# Designing an antibody Fv against a PH domain-containing protein

The site on this PH domain-containing protein from a Microscillaceae bacterium mixes aromatic and aliphatic side chains with charged and polar ones. A binder has to cover nonpolar surface while finding partners for the polar groups it takes away from water.

Target sequence: MEKIEFAYVNTFGFQKNENLFVFKLLGQDQEFYIALDNLAAKTWIVKIVQCYREYVNLSFVFDSQFQVINIIE

Starting Fv: VH: EVQLQESGAELMKPGASVKISCKATGYSVTDHLMEWIKQRPGHSLEWIGEIDVRFGSTYYNEKVKGKVTFTADASSNTAYMQLSSLTSEDSAVYYCARLGTSIAYWGQGTTLTVSS VL: DIELTQSPATLSVTPGDSVSLSCRASQSVLNLLHWYQQKSHESPRLLIKYATELMSGIPSRFSGSGSGTDFTLSINSVETEDFGVYFCQQLIQLPLTFGGGTKLDIK

In silico complex, binder last:
């Protein structure tokens, strides 16, 4: 089950013990995840940080476990 | 074209409060995060926190919890940082800045001196 | 908090020397690391974004390398205008943090 969200990023950071990047979207309490061993992880994380700091919306595609499958500008 | 202009130097007594302003020109403060940074003489830069004026949220470094308050006035395009209960440890230069991933703008700095 | 450790703390050189300044992060910051120059009584100036990308108007004698945890700022043939303090900054997570700085001094 895939879920598409068009949103601003609100918070983000690394979860050291889980090898994950964790973030939240503006107006939501749900945590979303990127596994650091994902081949796209570096690209996605840089885009998230850029868009947070530059105030740009992103379209996210998540799986049923709230992990990022894709990010669309 | 983008410029951040801070208020002038302040000489304050311990226990007082001070409010430093940062006026932006060339862009709207509602379109970008505003950062505040402290630099004590002989020390490195210390990030105090940031304000998101559009969404009304603030993020403070845990080290300054209870010391600092950020506000902004969109109509005057000005951000503010208030420091309370001043001590000699608050004597420093304070910068406002727009710290993006691709570009950075810094105010000229406001020198705060807290003399006992 | 992500700690950035810069070395050496001070580097004394003669104009014309080439130097390398180190910044090491306590955990990966990917390429989200910036380099600043701060001259006496001035605001910091962004030199290099994303570890390696030289800002417009910065002389080509400056370059940056590295990713993850180990980063280097190199100055090829130092000029007198280059003396000052250099520091790195990570942008990958809050709180934003800066390195302790490397002072580049004339010998």
């Amino acid at each position: 089950m895939e879920k598409i969200e068009f949103a601003y990023v609100n918070t983000f950071g690394f979860q050291k013990n889980e090898n994950l990047f964790v973030f939240k979207l503006l107006g939501q309490d749900q945590e979303f995840y990127i596994a650091l061993d994902n081949l796209a992880a570096k690209t996605w994380i840089v885009k998230i940080v850029q868009c947070y700091r530059e105030y740009v919306n992103l379209s996210f595609v998540f799986d049923s476990q709230f992990q990022v499958i894709n990010i669309i500008e | 074209e983008v410029q951040l202009q801070e208020s002038g130097a302040e000489l304050m007594k311990p226990g007082a409060s001070v409010k430093i302003s940062c006026k932006a020109t060339g862009y709207s403060v509602t379109d970008h995060l505003m950062e505040w940074i402290k630099q004590r003489p002989g020390h490195s830069l210390e990030w105090i926190g940031e304000i998101d004026v559009r969404f009304g949220s603030t993020y403070y470094n845990e080290k300054v919890k209870g010391k600092v308050t950020f506000t902004a006035d969109a109509s005057s395009n000005t951000a503010y940082m208030q420091l309370s209960s001043l001590t000699s440890e608050d004597s420093a230069v304070y910068y406002c800045a727009r710290l993006g991933t691709s570009i950075a703008y810094w105010g000229q700095g406001t020198t705060l001196t807290v003399s006992s | 908090d992500i700690e950035l450790t810069q070395s050496p703390a001070t580097l004394s050189v003669t104009p014309g020397d080439s130097v390398s300044l180190s910044c090491r992060a306590s955990q990966s910051v990917l390429n989200l690391l910036h380099w600043y120059q701060q001259k006496s009584h001035e605001s910091p100036r962004l030199l290099i974004k994303y570890a390696t990308e030289l800002m417009s108007g910065i002389p080509s004698r400056f370059s940056g390398s590295g990713s993850g945890t180990d980063f280097t700022l190199s100055i090829n043939s130092v000029e007198t205008e280059d003396f000052g303090v250099y520091f790195c900054q990570q942008l990958i997570q809050l709180p934003l943090t800066f390195g302790g700085g490397t002072k580049l001094d004339i010998k």

Every structure and outcome here is computed, with no assay behind it. Binder residues are marked HC (heavy chain) or LC (light chain), and unmarked residues belong to the target. Numbering is sequential along each chain and follows no antibody scheme. Each design is made from, and compared with, the best one so far, called the working design.

1. What does HC D52->S/LC Q27->W do? Predicted affinity increases greatly. In CDR-H2, the aspartate only grazes target Y55, whereas the smaller, neutral serine forms a hydrogen bond with it. In CDR-L1, tryptophan gives up glutamine's hydrogen bond to K16 but stays against that lysine and extends to F14. A better polar fit and a broader aromatic contact are both plausible causes, and their shares cannot be separated. Both changes enter the working design.

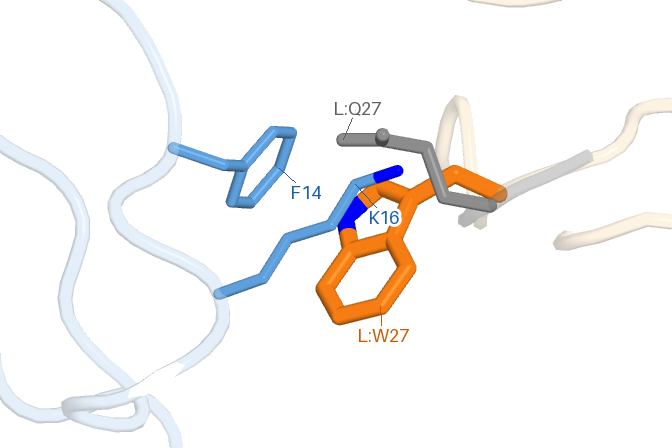
LC Q27->W is shown with target F14 and K16, with the old side chain gray, the new one orange and the target residues blue. Only one of the repeated predictions is pictured each time, with dashes for its possible hydrogen bonds; some don't hold up in repeat predictions, and the text doesn't count them.

2. How does HC R54->I/HC F55->P fare? Computed binding goes down, and the pair is dropped. In CDR-H2, the arginine lies against target Y55, while isoleucine meets it through a backbone hydrogen bond. The phenylalanine spans target Y8, L26 and Y55, of which proline keeps only L26. Losing a broad ring from this nonpolar patch may be the cost, though the neighbouring change could also contribute.

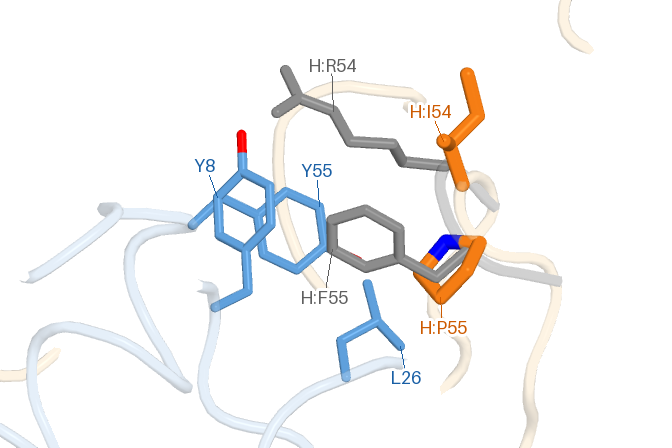
HC R54->I/HC F55->P is shown with target Y8, L26 and Y55.

3. What follows from HC L99->Y/LC I92->T? The modelled interface deteriorates, so neither change stays. In CDR-H3, tyrosine loses leucine's backbone hydrogen bond to R53, and nearby HC T101 loses its packing against Q50 and R53 and its backbone bond to E54. In CDR-L3, isoleucine rests on F14 and I45, but the smaller, more polar threonine only skims F12, F14, F21 and V49. Either loop could account for the decline.

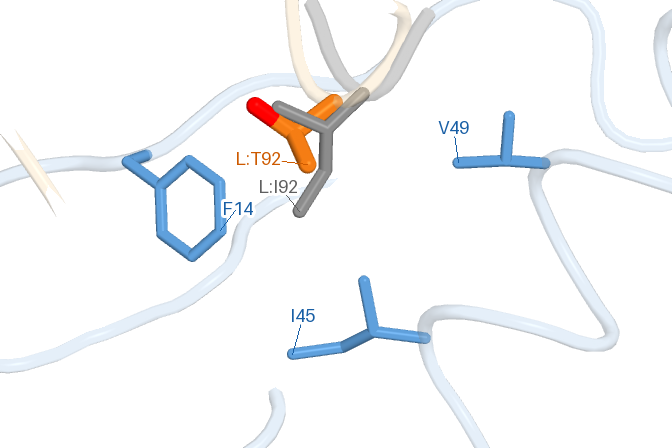
LC I92->T is shown with target F14, I45 and V49.

4. What happens with HC D31->M/HC T101->K? Predicted affinity decreases, and the working design stands. Position 31 in CDR-H1 is at the fringe of target Y55 with either residue. In CDR-H3, threonine sits against Q50 and R53 and hydrogen bonds to E54, whereas lysine only leans on E54, with no salt bridge despite the opposite charges. Hydrogen bonds from HC L99, LC Y50 and LC Q93 also disappear, suggesting that the long lysine may unsettle the wider fit.

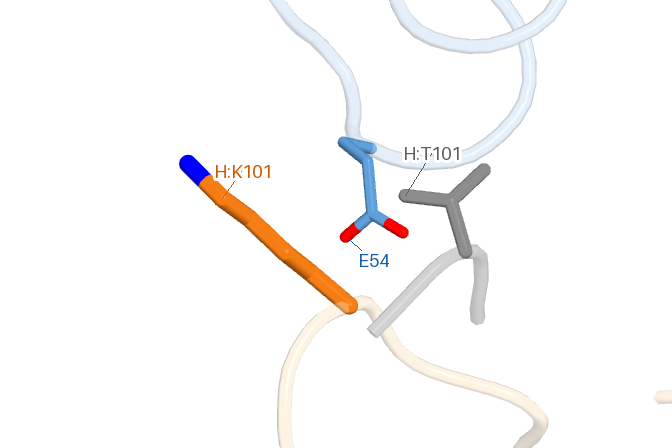
HC T101->K is shown with target E54, with the old binder laid onto the new pose.

5. Does HC L99->I make a difference? Computed binding stays about the same, and leucine remains in the working design. Both residues give a backbone hydrogen bond with R53. These isomers are alike in size and hydrophobicity, which probably lets CDR-H3 hold much the same shape.

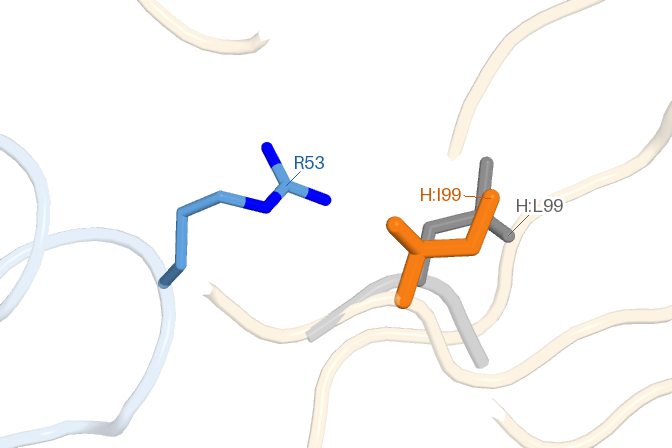
HC L99->I is shown with target R53.

6. And the same swap in CDR-L1, LC L30->I? Here the modelled interface improves, and the change is carried forward. Leucine contacts K42 and I45 on the target helix, and isoleucine keeps these while adding V46. Branching closer to the backbone appears to suit this surface. Elsewhere, HC S52 now nestles against target Y55.

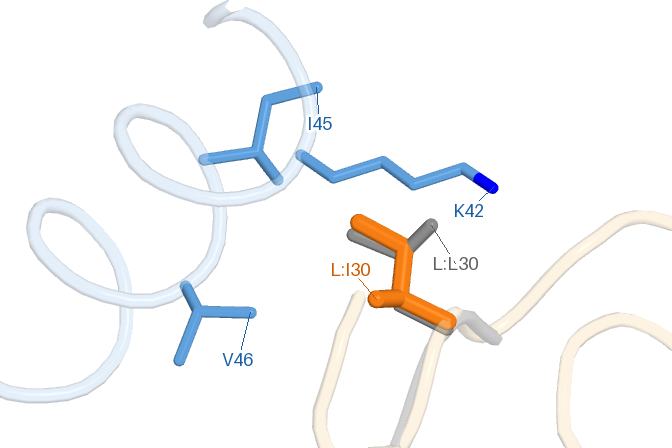
LC L30->I is shown with target K42, I45 and V46.

7. What is the effect of HC E35->R/LC I30->L? Computed binding goes down sharply, and the design is discarded. The binder cannot be placed reliably, so its new contacts are unknown. Beforehand, HC E35 in CDR-H1 forms a salt bridge with R53, and LC I30 covers K42, I45 and V46. The LC change merely restores the leucine of design 1, which points to the arginine as the main cause. It would put a positive charge where R53 had a negative partner.

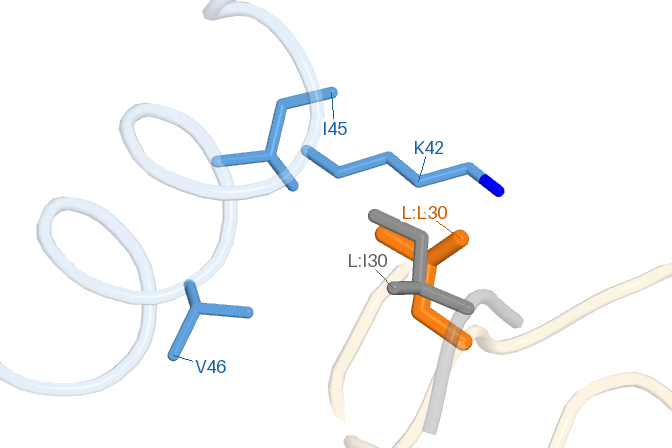
LC I30->L is shown with target K42, I45 and V46.

8. How does HC L99->Q compare? Predicted affinity decreases, so leucine stays. Glutamine loses the backbone hydrogen bond to R53 and keeps only a glancing contact. HC T101 also loses its packing against R53 and its backbone bond to E54, as in design 3. Taken with the tyrosine and isoleucine variants, this suggests that a medium-sized aliphatic side chain helps position the loop.

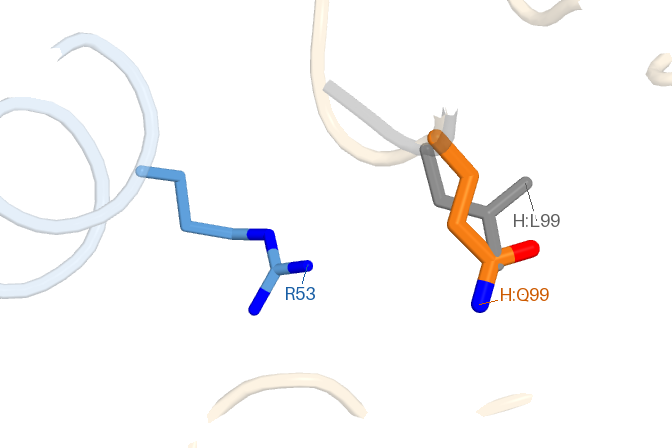
HC L99->Q is shown with target R53.

9. What does LC L96->W bring to CDR-L3? The modelled interface deteriorates, and the change is set aside. Leucine hardly reaches R53, while tryptophan settles against F12 and Y52. At the same time, HC E35 and HC E50 lose their salt bridges to R53. The bulky ring probably disturbs this charged cluster, at a cost that its new aromatic contacts do not repay.

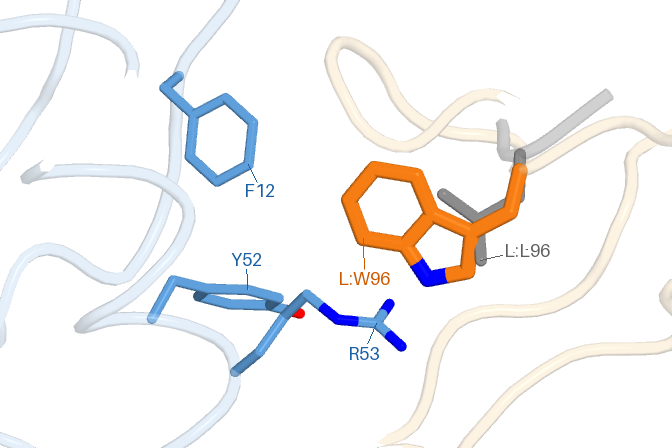
LC L96->W is shown with target F12, Y52 and R53.

10. Where does LC I92->H lead? Predicted affinity decreases steeply, and isoleucine is retained. Histidine leaves F14 and I45 to lie against F21. Next door, LC Q93 loses its hydrogen bond to the F14 backbone, although LC L94 gains contact with F12. A flat, polar ring seems a poor substitute for a branched hydrocarbon here, a reading consistent with the loose fit of polar threonine in design 3.

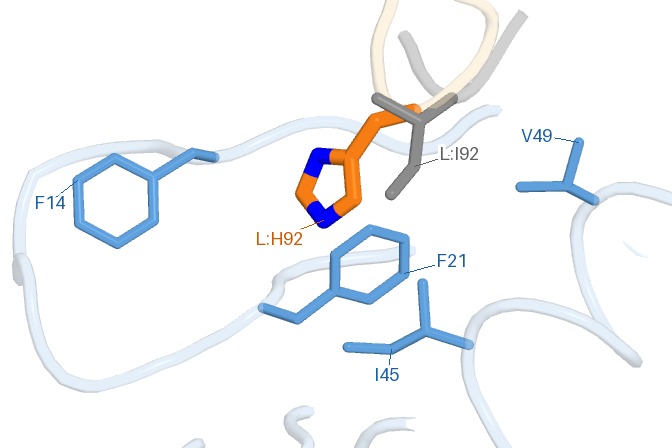
LC I92->H is shown with target F14, F21, I45 and V49.

11. What comes of LC I30->D/LC Y50->T? Computed binding goes down, and neither change is kept. Aspartate holds on to V46 but loses K42 and I45, forming no salt bridge with the lysine. In CDR-L2, tyrosine's hydrogen bond to Q50 vanishes, and the shorter threonine finds no lasting partner. LC Q93 also lets go of G13 and the F14 backbone. A charge on nonpolar surface and a loss of reach are both possible explanations.

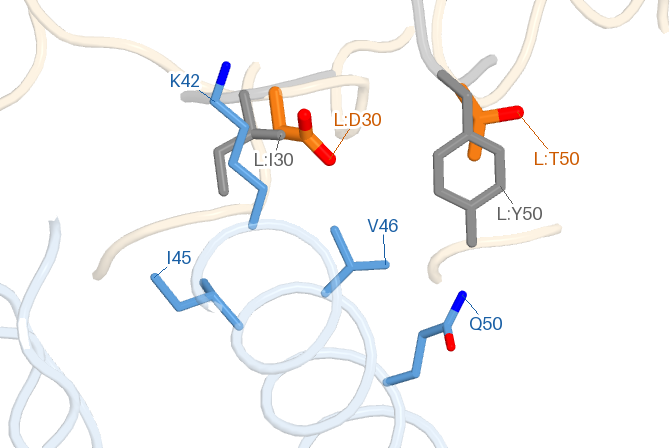
LC I30->D/LC Y50->T is shown with target K42, I45, V46 and Q50.

12. How does the interface respond to HC V53->K/LC L94->S? Predicted affinity decreases, leaving the working design as it is. In CDR-H2, valine and lysine alike only brush target Y55. In CDR-L3, serine loses leucine's faint contacts with F12, Y52 and R53. These local differences explain little. The effect may be indirect, since HC S52 loses its packing against Y55 and LC Q93 loses its hold on G13 and the F14 backbone.

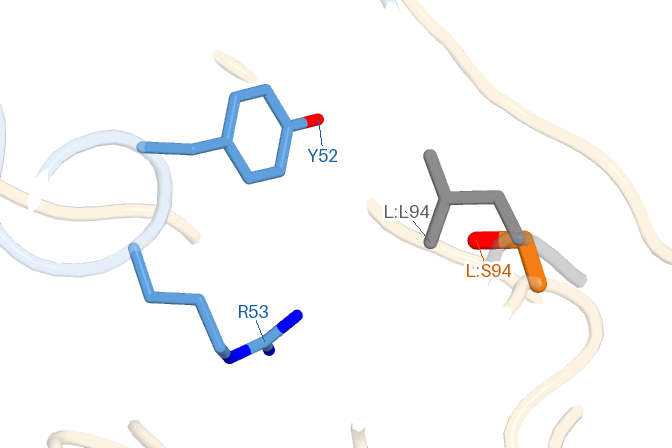
LC L94->S is shown with target Y52 and R53.

13. What does HC Y59->K/HC L99->I do? Computed binding goes up, and both changes join the working design. The CDR-H2 tyrosine has no stable contact with the target, but the flexible lysine hydrogen bonds to the N10 backbone and to Y52. HC I99 preserves the backbone bond to R53. The gain comes although HC L33 loses a backbone bond to Y55, and HC T101 loses its R53 packing and its backbone bond to E54. Because HC L99->I alone is neutral in design 5, lysine is the likelier source.

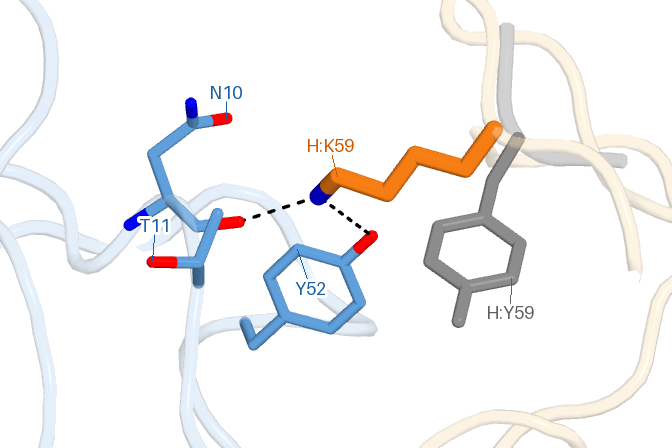
HC Y59->K is shown with target N10, T11 and Y52.

14. What happens in CDR-H2 with HC E50->M? The modelled interface deteriorates, so glutamate stays. Methionine still lies against Y52, but it lacks glutamate's hydrogen bond to that tyrosine and its salt bridge with R53. HC K59 also loses its bond to Y52, and HC T101 shifts from V49 and Q50 toward E54. The position appears to need the carboxylate as well as the bulk.

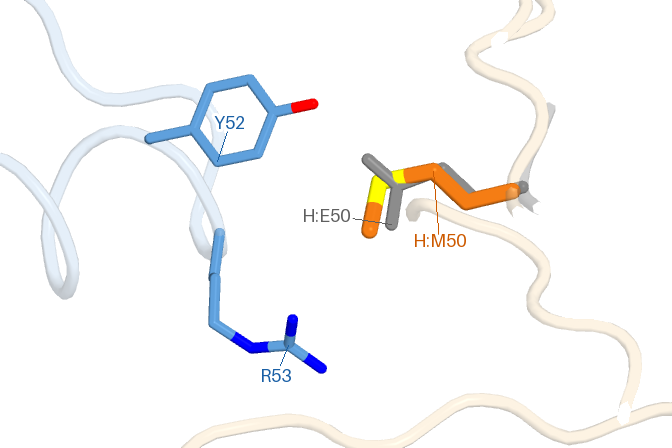
HC E50->M is shown with target Y52 and R53.

15. How does LC L91->T fare? Predicted affinity is essentially unchanged, and the change is not adopted. This CDR-L3 leucine is in marginal contact with V49 and R53, and threonine with V49 alone. HC T101 meanwhile trades its contact with V49 for hydrogen bonds and packing with E54. The gains and losses may simply balance.

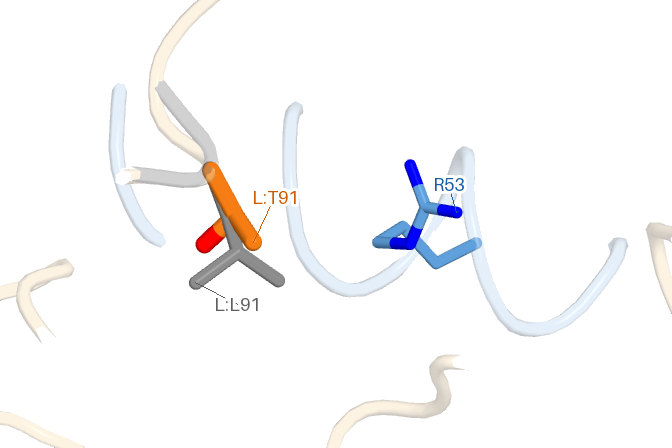
LC L91->T is shown with target R53.

16. What follows from HC K59->S/LC L94->I? Computed binding goes down, and the pair is dropped. The short serine loses lysine's hydrogen bonds to the N10 backbone and Y52. Isoleucine loses leucine's light touch on Y52 and R53, and HC S52 no longer sits snugly against Y55. This fits the idea that lysine's reach matters, though the LC change may share responsibility.

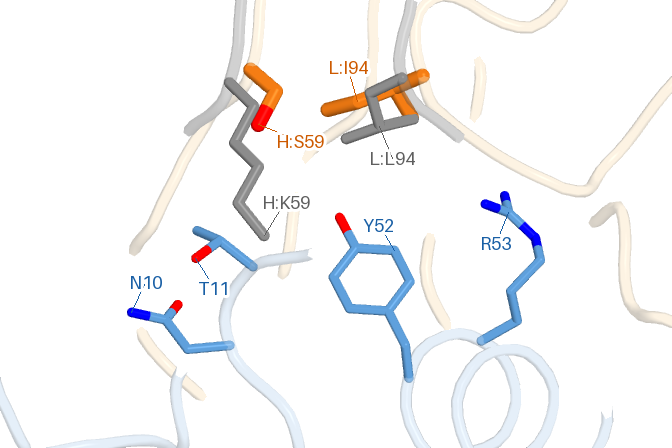
HC K59->S/LC L94->I is shown with target N10, T11, Y52 and R53.

The best overall is design 13, which differs from the start by HC D52->S/HC Y59->K/HC L99->I/LC Q27->W/LC L30->I. Its predicted affinity is far higher than that of the starting Fv, and its interface is modelled with confidence.

Final Fv: VH: EVQLQESGAELMKPGASVKISCKATGYSVTDHLMEWIKQRPGHSLEWIGEISVRFGSTKYNEKVKGKVTFTADASSNTAYMQLSSLTSEDSAVYYCARIGTSIAYWGQGTTLTVSS VL: DIELTQSPATLSVTPGDSVSLSCRASWSVINLLHWYQQKSHESPRLLIKYATELMSGIPSRFSGSGSGTDFTLSINSVETEDFGVYFCQQLIQLPLTFGGGTKLDIK

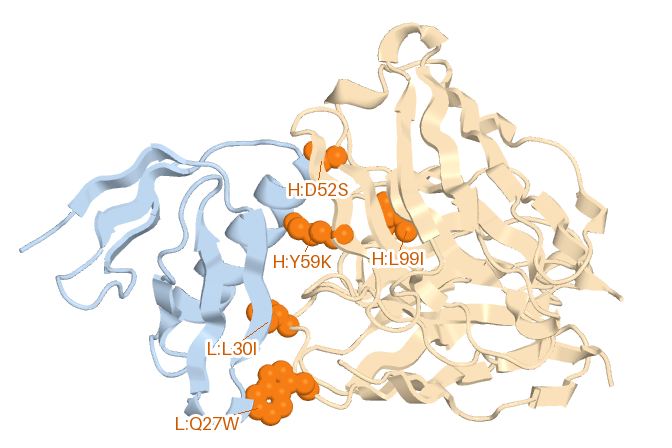
The whole final complex is shown with the target pale blue, the binder pale orange and the side chains that differ from the start as orange spheres.

Around target Y52 and R53, the predictions favor polar partners: glutamates at HC 35 and HC 50 to pair with the arginine, and a long hydrogen bond donor, lysine, at HC 59 to reach Y52 and the N10 backbone. In CDR-H3, they favor leucine or isoleucine at HC 99 and a compact threonine at HC 101.

On the nonpolar surfaces, they favor isoleucine at LC 92 against F14 and I45, and at LC 30 along the helix. Paired changes give less direct support for tryptophan at LC 27 beside F14 and K16, phenylalanine at HC 55 over Y8 and L26, a small serine at HC 52 bonding to Y55, and tyrosine at LC 50 reaching Q50.

The predictions weigh most heavily against a positive charge at HC 35 and histidine at LC 92. They also disfavor removing the acid at HC 50, placing a polar side chain at HC 99, and adding bulk at LC 96 that gains contact at the expense of the salt bridges to R53.